# Side-chain substitutions in a nanobody against a MazG domain

## The starting design

The starting design was a 120-residue nanobody (VHH) modelled against a largely helical surface of its target, a bacterial NTP pyrophosphohydrolase MazG putative catalytic core domain-containing protein. All structures and binding effects described here were computed, not measured.

Target sequence: MNSSTITMSRGRHIDLGGPQYYQDLLTTIAQEILHELSEIEKIDFNALGPEGFEQVVGITQIRLLNELYFCLGQLRAKGIELDVKQAIQDLRDIWNRYIDKTNRPETLKFHEEPDEGQVQ

Starting nanobody: EVQLVESGGGLVQPGGSLRLSCAASGFDIIVYAMAWFRQAPGKEREFVAESRSDDRTNYGASVVGRFTMSRDDSKNTVYLQMNSLRAEDTAVYYCAALPLFSVPGGKYYWGQGTLVTVSS

The two are predicted to dock like this:
Amino acid sequence: MNSSTITMSRGRHIDLGGPQYYQDLLTTIAQEILHELSEIEKIDFNALGPEGFEQVVGITQIRLLNELYFCLGQLRAKGIELDVKQAIQDLRDIWNRYIDKTNRPETLKFHEEPDEGQVQ
Amino acid sequence: EVQLVESGGGLVQPGGSLRLSCAASGFDIIVYAMAWFRQAPGKEREFVAESRSDDRTNYGASVVGRFTMSRDDSKNTVYLQMNSLRAEDTAVYYCAALPLFSVPGGKYYWGQGTLVTVSS
């Protein structure tokens, strides 16, 4: 196991390969979810129509799932095991709470059907 | 900067009710598990409630059936409705936030607390 530590001028340590790095990576996933949701808000619904809009939402949901799986795999390779089922549910919860917060239709919510076959 | 500000504490008689609020700033509670803890004098901090979503809210055994936690994501605020209060509910109540997708040993963000006193 190789790890390195640097000492900040304020006496704070940063472990360059320790758990804080992986926590920062996971935090980035949560922020990416919010970012993708904000980009969906910018889409002109009238220009795409309802079918086109649902397609964009579905593609975005799959992309986020794949990114989450990739990050979880990287953590597992480093011996950090997270509950995959809970992580997928947390992704869906974030998405669905955003849909509710913005009063968007229930059809845009992240449904459970896609989660069983998403591991690549 | 992450901040959590609790409010709504006070003096209440046994059997009474009180509603606590926790306003978050510097982050979006959508990507956090939000929680309430309490600490009575001379005791260790005790888990009260946690909300990962509206459907995924858990309660400590000592408060289940009497306390209800809720979220208002549009106001970036969580609430704790406390009913059927007892003397043993007297404590400083803390709001806490943990990023979803946290590695083991992940960092909670804590508020400064609000005092609830249940007394005749």
């Amino acid at each position: 196991m190789n790890s390195s530590t640097i000492t900040m001028s304020r006496g704070r340590h940063i472990d360059l390969g320790g758990p804080q790095y992986y926590q920062d990576l996971l935090t980035t996933i949560a922020q990416e979810i919010l970012h993708e949701l904000s980009e969906i808000e910018k889409i002109d619904f009238n220009a795409l129509g309802p079918e086109g809009f649902e397609q964009v939402v579905g593609i975005t949901q799959i992309r986020l799932l794949n990114e989450l799986y990739f990050c979880l795999g990287q953590l597992r390779a480093k011996g950090i095991e997270l509950d995959v089922k809970q992580a997928i549910q947390d992704l869906r919860d974030i998405w669905n709470r955003y849909i509710d917060k913005t009063n968007r239709p229930e059809t845009l919510k992240f449904h459970e059907e896609p989660d069983e076959g998403q591991v690549q | 900067e992450v901040q959590l500000v609790e409010s709504g504490g006070g003096l209440v008689q046994p059997g009474g009710s009180l509603r606590l609020s926790c306003a978050a700033s510097g982050f979006d509670i959508i990507v956090y598990a939000m929680a309430w803890f309490r600490q009575a004098p001379g005791k260790e901090r005790e888990f009260v409630a946690e909300s990962r979503s509206d459907d995924r809210t858990n309660y400590g055994a000592s408060v289940v059936g009497r306390f209800t936690m809720s979220r208002d994501d549009s106001k970036n605020t969580v609430y704790l409705q406390m009913n059927s209060l007892r003397a043993e509910d007297t404590a400083v109540y803390y709001c806490a936030a943990l990023p979803l997708f946290s590695v083991p040993g992940g960092k909670y963000y804590w508020g400064q607390g609000t005092l609830v006193t249940v007394s005749s």

Residue numbers run sequentially along each chain and follow no antibody scheme.

In the nanobody's CDR3 loop, Phe101 sat in a mostly hydrophobic pocket lined by target Leu26, Ala30, Ile33, Leu68, Ala87, Asp90, Leu91 and Ile94, with binder Leu100 and Val103 alongside. In CDR1, Ile30 and Val31 met the target around Ile94, and Asp28 paired with target Lys101. In CDR2, Arg52 and Arg56 formed salt bridges to target Asp90, the latter also to Asp93.

Each step made one substitution in the running best and was compared with it.

## Step 1: Leu98Arg

Leu98Arg, in CDR3, was predicted to strengthen binding and entered the running best. Neither leucine nor arginine touched the target consistently, and binder Ile30 lost its contact with target Tyr98. The contacts did not explain the gain.

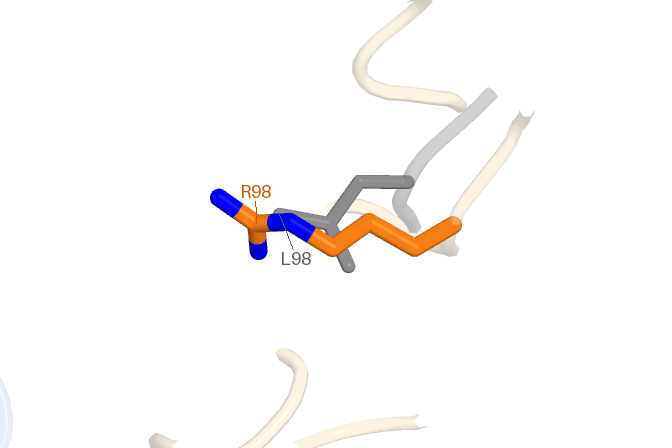
Leu98Arg, with the old side chain gray and the new one orange; target residues, blue in close-ups, are too distant to appear here. Only one of the repeated predictions is pictured each time, with dashes for its possible hydrogen bonds; only those that persist from model to model count as bonds in the text.

## Step 2: Val103Ile

Val103Ile, in CDR3, left the modelled interaction essentially unchanged, so valine stayed. In the running best, valine lay against target Gln23; isoleucine also reached Ile80. Meanwhile binder Phe101 lost contact with target Ile33, which may have offset the added packing.

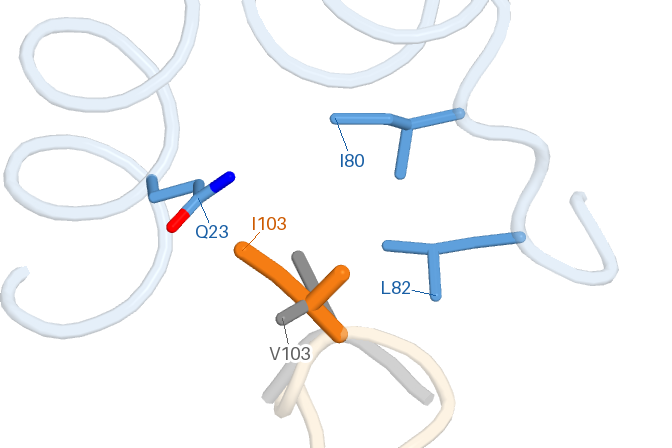
Val103Ile beside target Gln23, Ile80 and Leu82.

## Step 3: Val31Trp

With Val31Trp, in CDR1, the modelled interaction became much weaker, and the substitution was dropped. Valine had fitted against target Ala30, Leu34 and Ile94, whereas the variant could not be placed reliably. Tryptophan's double ring was probably too large for this space between helices.

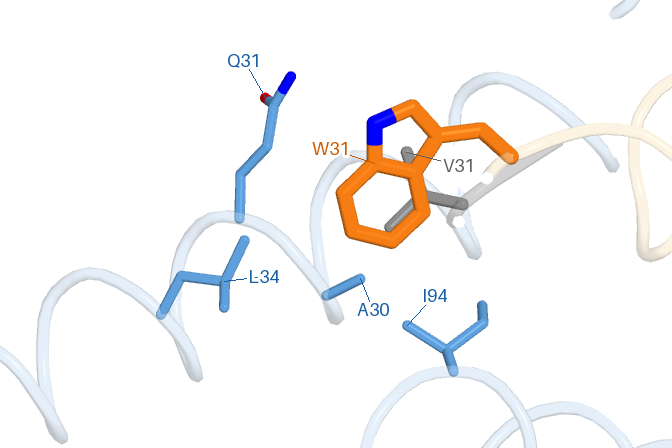
Val31Trp with target Ala30, Gln31, Leu34 and Ile94.

## Step 4: Ile30Thr

Ile30Thr, also in CDR1, was predicted to weaken binding and was not kept. Isoleucine had rested on target Ile94; threonine leaned on Arg97 instead, and the salt bridge from binder Asp28 to target Lys101 disappeared. The smaller, more polar residue may have anchored the loop less well.

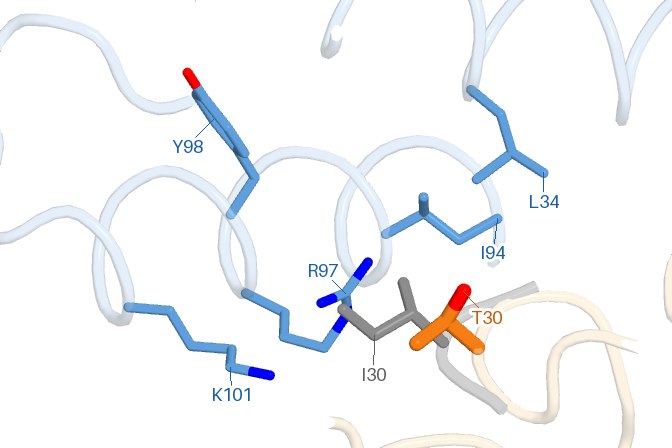
Ile30Thr among target Leu34, Ile94, Arg97, Tyr98 and Lys101.

## Step 5: Arg56Lys

The CDR2 substitution Arg56Lys weakened the modelled interaction, so arginine remained. It had lain against target Gln89 and Asp90 and bridged to both Asp90 and Asp93, while lysine held no lasting contact. Binder Ser53, Phe101 and Val103 also lost contacts with target Asp93, Leu68 and Gln23, respectively, although binder Ile30 regained target Tyr98. Positive charge alone seemed insufficient, perhaps because arginine's broad guanidinium group spans neighbouring carboxylates better than an amine does.

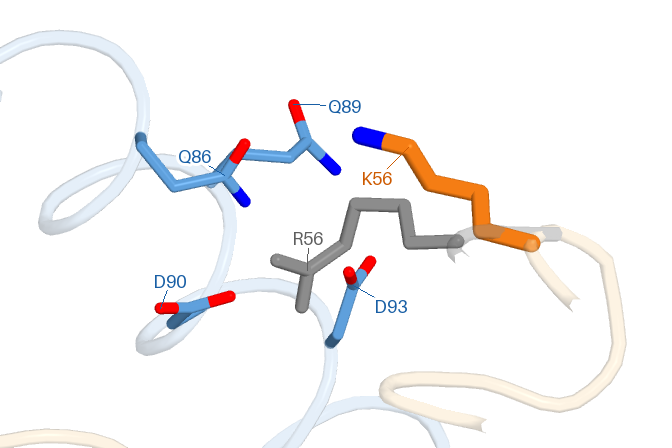
Arg56Lys with target Gln86, Gln89, Asp90 and Asp93.

## Step 6: Arg56Pro

Arg56Pro was predicted to weaken binding greatly and was discarded. Proline offered nothing in place of the salt bridges to target Asp90 and Asp93. Its ring also restricts the backbone, which may explain why it fared worse than lysine.

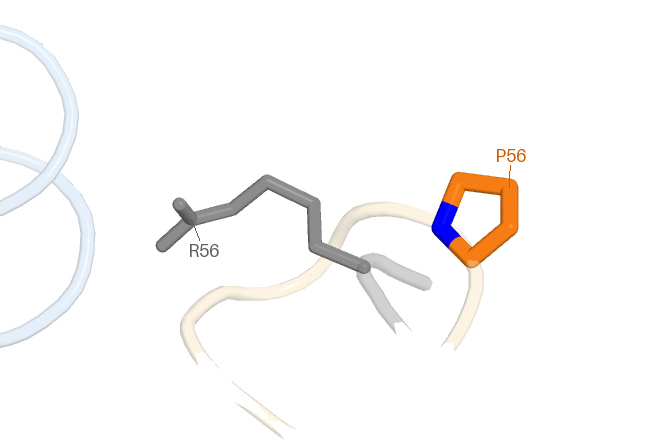
Arg56Pro, with the old binder laid onto the new pose and no target residue near enough to draw.

## Step 7: Pro104Leu

Pro104Leu, in CDR3, made the modelled interaction far weaker, and proline was retained. It had only grazed target Glu81 and Leu82, yet the leucine variant had no dependable binding position. Such light contacts hardly explained the loss; proline's rigidity may have held the loop in shape.

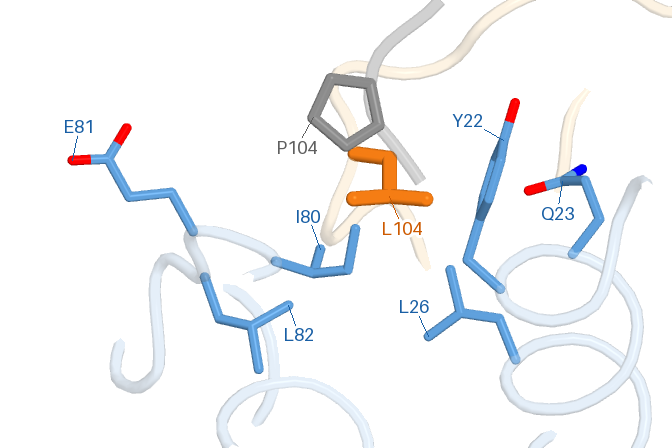
Pro104Leu near target Tyr22, Gln23, Leu26, Ile80, Glu81 and Leu82.

## Step 8: Gly106Phe

The modelled interaction grew stronger with Gly106Phe, in CDR3, which joined Leu98Arg in the running best. Glycine had made no persistent contact, whereas phenylalanine settled against target Gln23. Binder Phe101 gained a backbone hydrogen bond to that glutamine, and binder Val103 and Ile30 met target Tyr22 and Tyr98, respectively. Replacing a flexible glycine may have steadied the loop as well as adding surface.

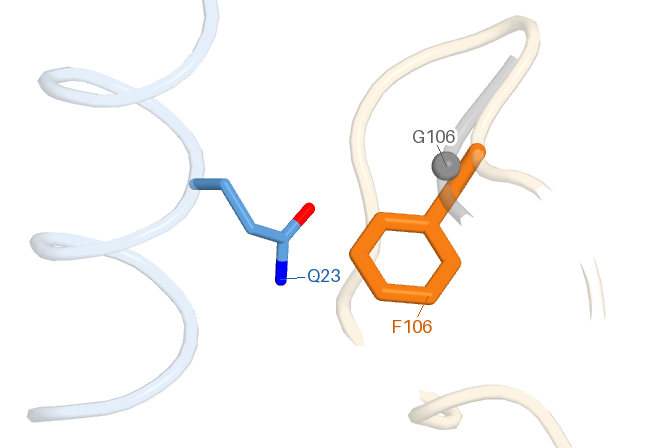
Gly106Phe beside target Gln23.

## Step 9: Phe101Tyr

Phe101Tyr was predicted to weaken binding sharply and was set aside. Phenylalanine had nestled among target residues including Leu26, Ile29, Ile33, Leu68, Leu91 and Ile94; with tyrosine, no trustworthy arrangement emerged. The pocket probably offered the added hydroxyl neither room nor a suitable hydrogen-bond partner.

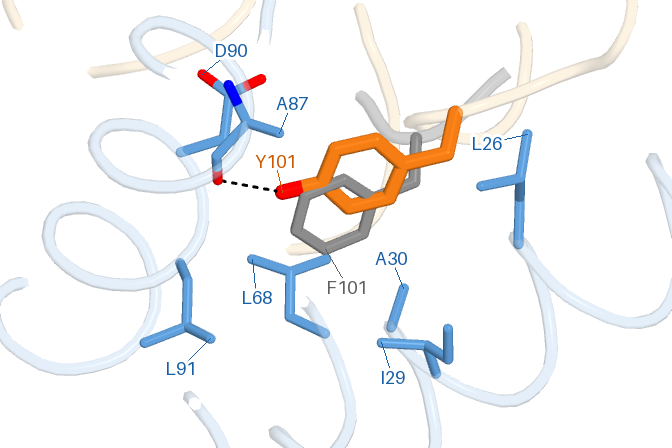
Phe101Tyr among target Leu26, Ile29, Ala30, Leu68, Ala87, Asp90 and Leu91.

## Step 10: Arg52His

Arg52His, in CDR2, gave a weaker modelled interaction and was not adopted. Arginine had touched target Gln86 and paired with Asp90; histidine instead made a backbone hydrogen bond to target Arg97. Among other shifts, binder Asp73 lost its salt bridge to that residue. Shorter and mostly neutral, histidine presumably could not replace the pairing with Asp90.

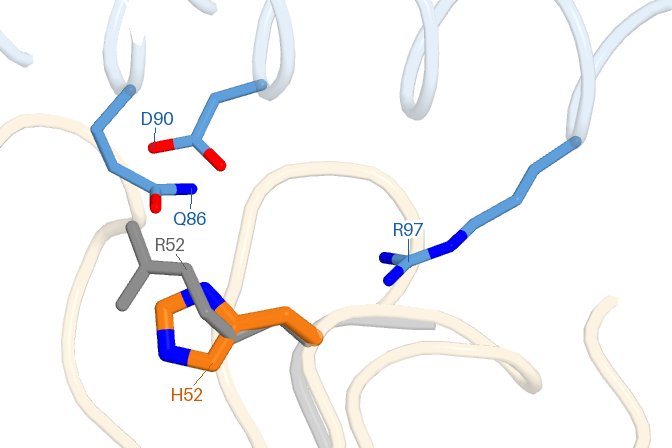
Arg52His with target Gln86, Asp90 and Arg97, the old binder laid onto the new pose.

## Step 11: Phe106Val

Phe106Val made little difference to predicted binding, so the running best kept phenylalanine. Both side chains lay against target Gln23. Binder Arg52 gained a hydrogen bond to target Gln86, while binder Ile30 lost target Tyr98. The advantage over glycine apparently did not require an aromatic ring.

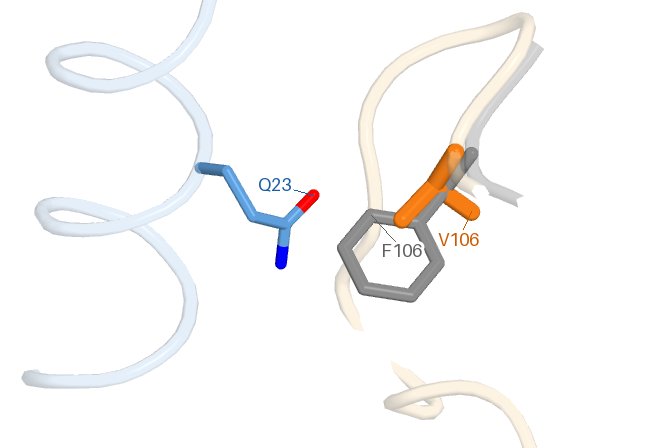
Phe106Val next to target Gln23.

## Step 12: Ile30Trp

Predicted binding was much weaker with Ile30Trp, which was rejected. Isoleucine had touched target Ile94 and Tyr98 and made a backbone hydrogen bond to Arg97, but the variant's placement was uncertain. Together with the threonine result, this suggested a site suited to a medium-sized hydrophobic residue.

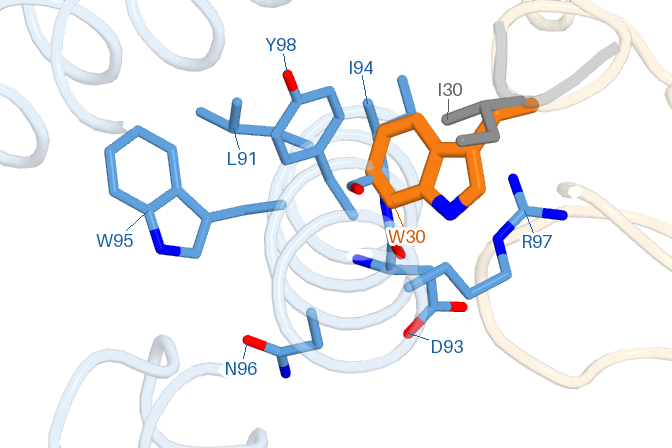
Ile30Trp laid onto the earlier design's pose, with target Leu91 and Asp93 through Tyr98.

## Step 13: Arg52Asn

Arg52Asn was predicted to weaken binding severely, and arginine stayed. Where arginine had engaged target Gln86 and Asp90, asparagine yielded no reliable complex. Losing both reach and charge was the likely cause.

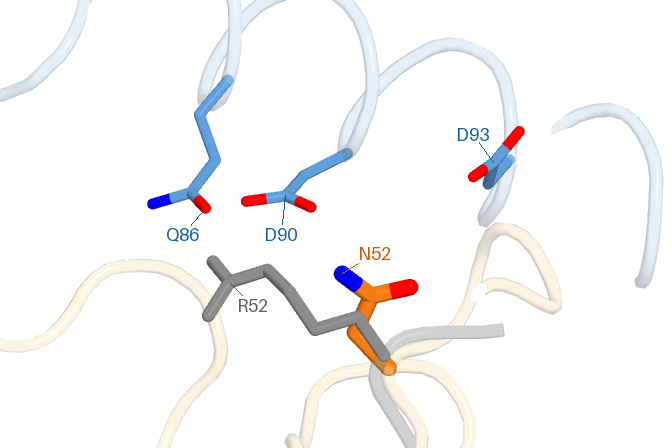
Arg52Asn laid onto the earlier design's pose, near target Gln86, Asp90 and Asp93.

## Step 14: Arg52Gln

Arg52Gln left the modelled interaction far weaker and was dropped. Glutamine is longer than asparagine, but this variant could not be positioned with confidence either. A neutral amide seemed unable to stand in for the salt bridge to target Asp90.

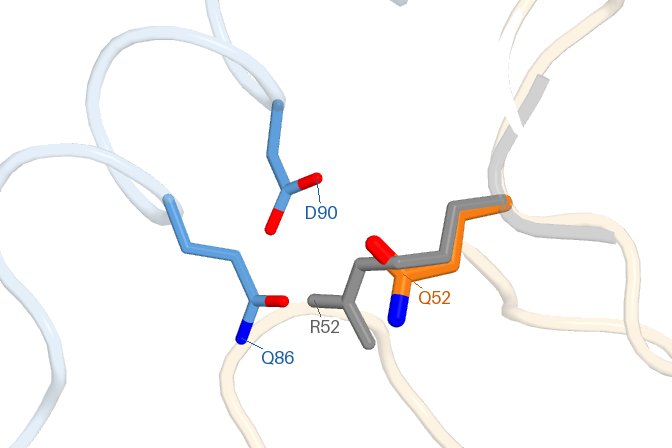
Arg52Gln laid onto the earlier design's pose, near target Gln86 and Asp90.

## Step 15: Arg56Tyr

Arg56Tyr was predicted to weaken binding, leaving the running best unchanged. Tyrosine kept none of arginine's contacts with target Gln89, Asp90 and Asp93, and binder Leu100 lost contact with Asp90. As with lysine and proline, this acidic patch appeared to prefer a guanidinium group.

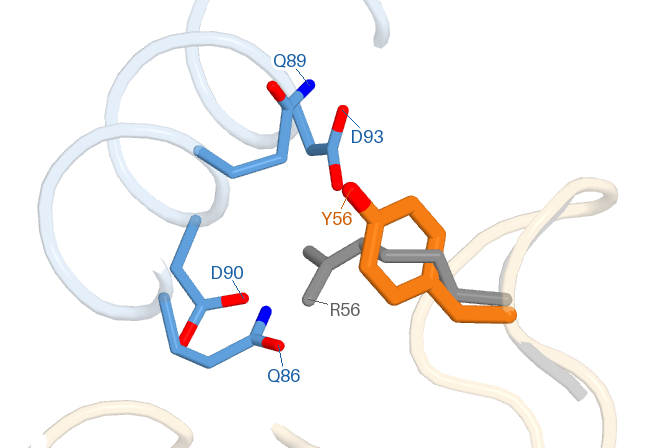
Arg56Tyr with target Gln86, Gln89, Asp90 and Asp93.

## Step 16: Val31Thr

Val31Thr strengthened the modelled interaction and was carried forward. Threonine, close to valine in shape, touched the same target residues: Ala30, Leu34 and Ile94. Neighbouring binder Ile30 exchanged packing against target Tyr98 for Arg97 and Lys101. That shift may have helped, but the contacts showed no specific role for the new hydroxyl.

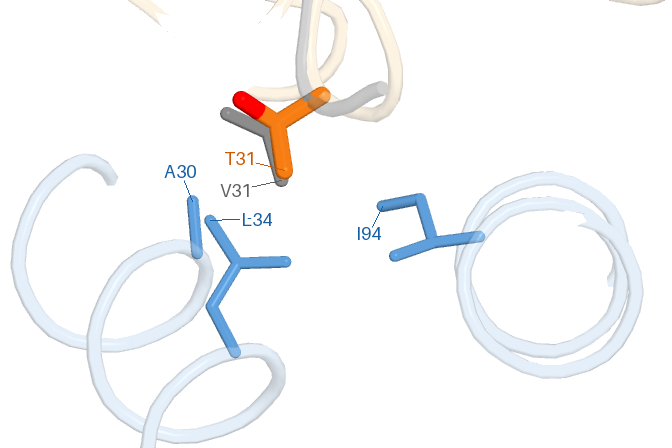
Val31Thr with target Ala30, Leu34 and Ile94.

## Step 17: Phe101Ser

With Phe101Ser, predicted binding became much weaker, so phenylalanine remained. Its ring had filled the pocket around target Leu26, Leu68 and Leu91, and the serine variant found no convincing position. A small polar side chain would probably leave that pocket largely empty.

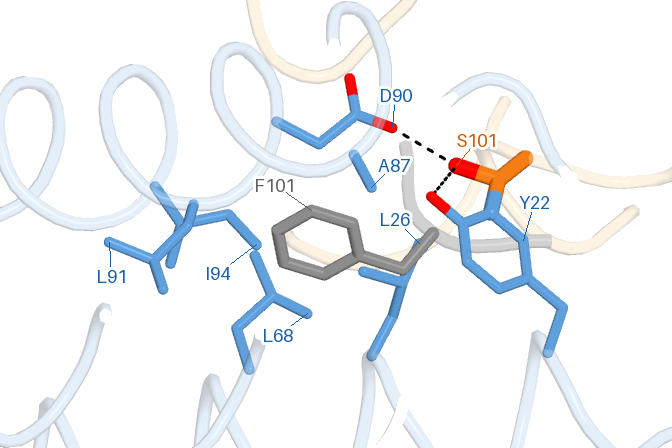
Phe101Ser among target Tyr22, Leu26, Leu68, Ala87, Asp90, Leu91 and Ile94.

## The final design

The overall best combined Val31Thr, Leu98Arg and Gly106Phe. It was predicted to bind far more strongly than the starting design, and its interface was modelled with confidence.

Final nanobody: EVQLVESGGGLVQPGGSLRLSCAASGFDIITYAMAWFRQAPGKEREFVAESRSDDRTNYGASVVGRFTMSRDDSKNTVYLQMNSLRAEDTAVYYCAARPLFSVPGFKYYWGQGTLVTVSS

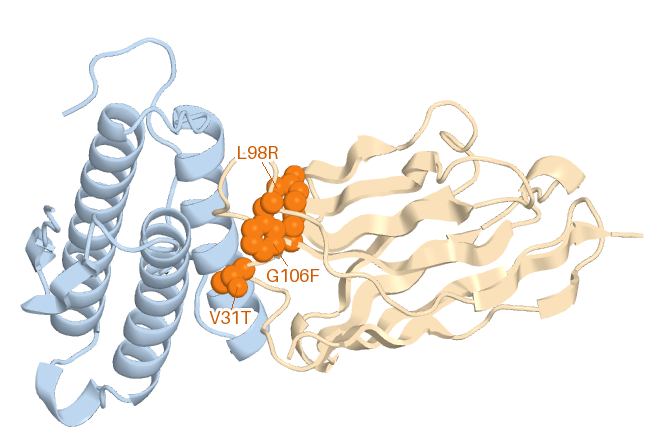
The final complex, with the target pale blue, the binder pale orange, and the side chains from Val31Thr, Leu98Arg and Gly106Phe as orange spheres.

## What this target wants from a binder

The predictions favored a hydrophobic anchor beside a set of salt bridges. Binder Phe101 filled the pocket between target helices, while Arg52 and Arg56 engaged the acidic patch formed by target Asp90 and Asp93. No replacement tried at these positions matched them.

Around that core, the models preferred a medium-sized hydrophobic residue at binder position 30, a compact one at 31, with threonine ahead of valine, and proline at 104. Valine and isoleucine served about equally at 103, as did phenylalanine and valine at 106, against target Gln23. Arginine was favored over leucine at binder position 98 for reasons the contacts did not reveal.

The predictions argued against tryptophan at 30 or 31, hydroxyl-bearing residues at 101, leucine at 104, and giving up either of the CDR2 arginines, even for lysine at 56.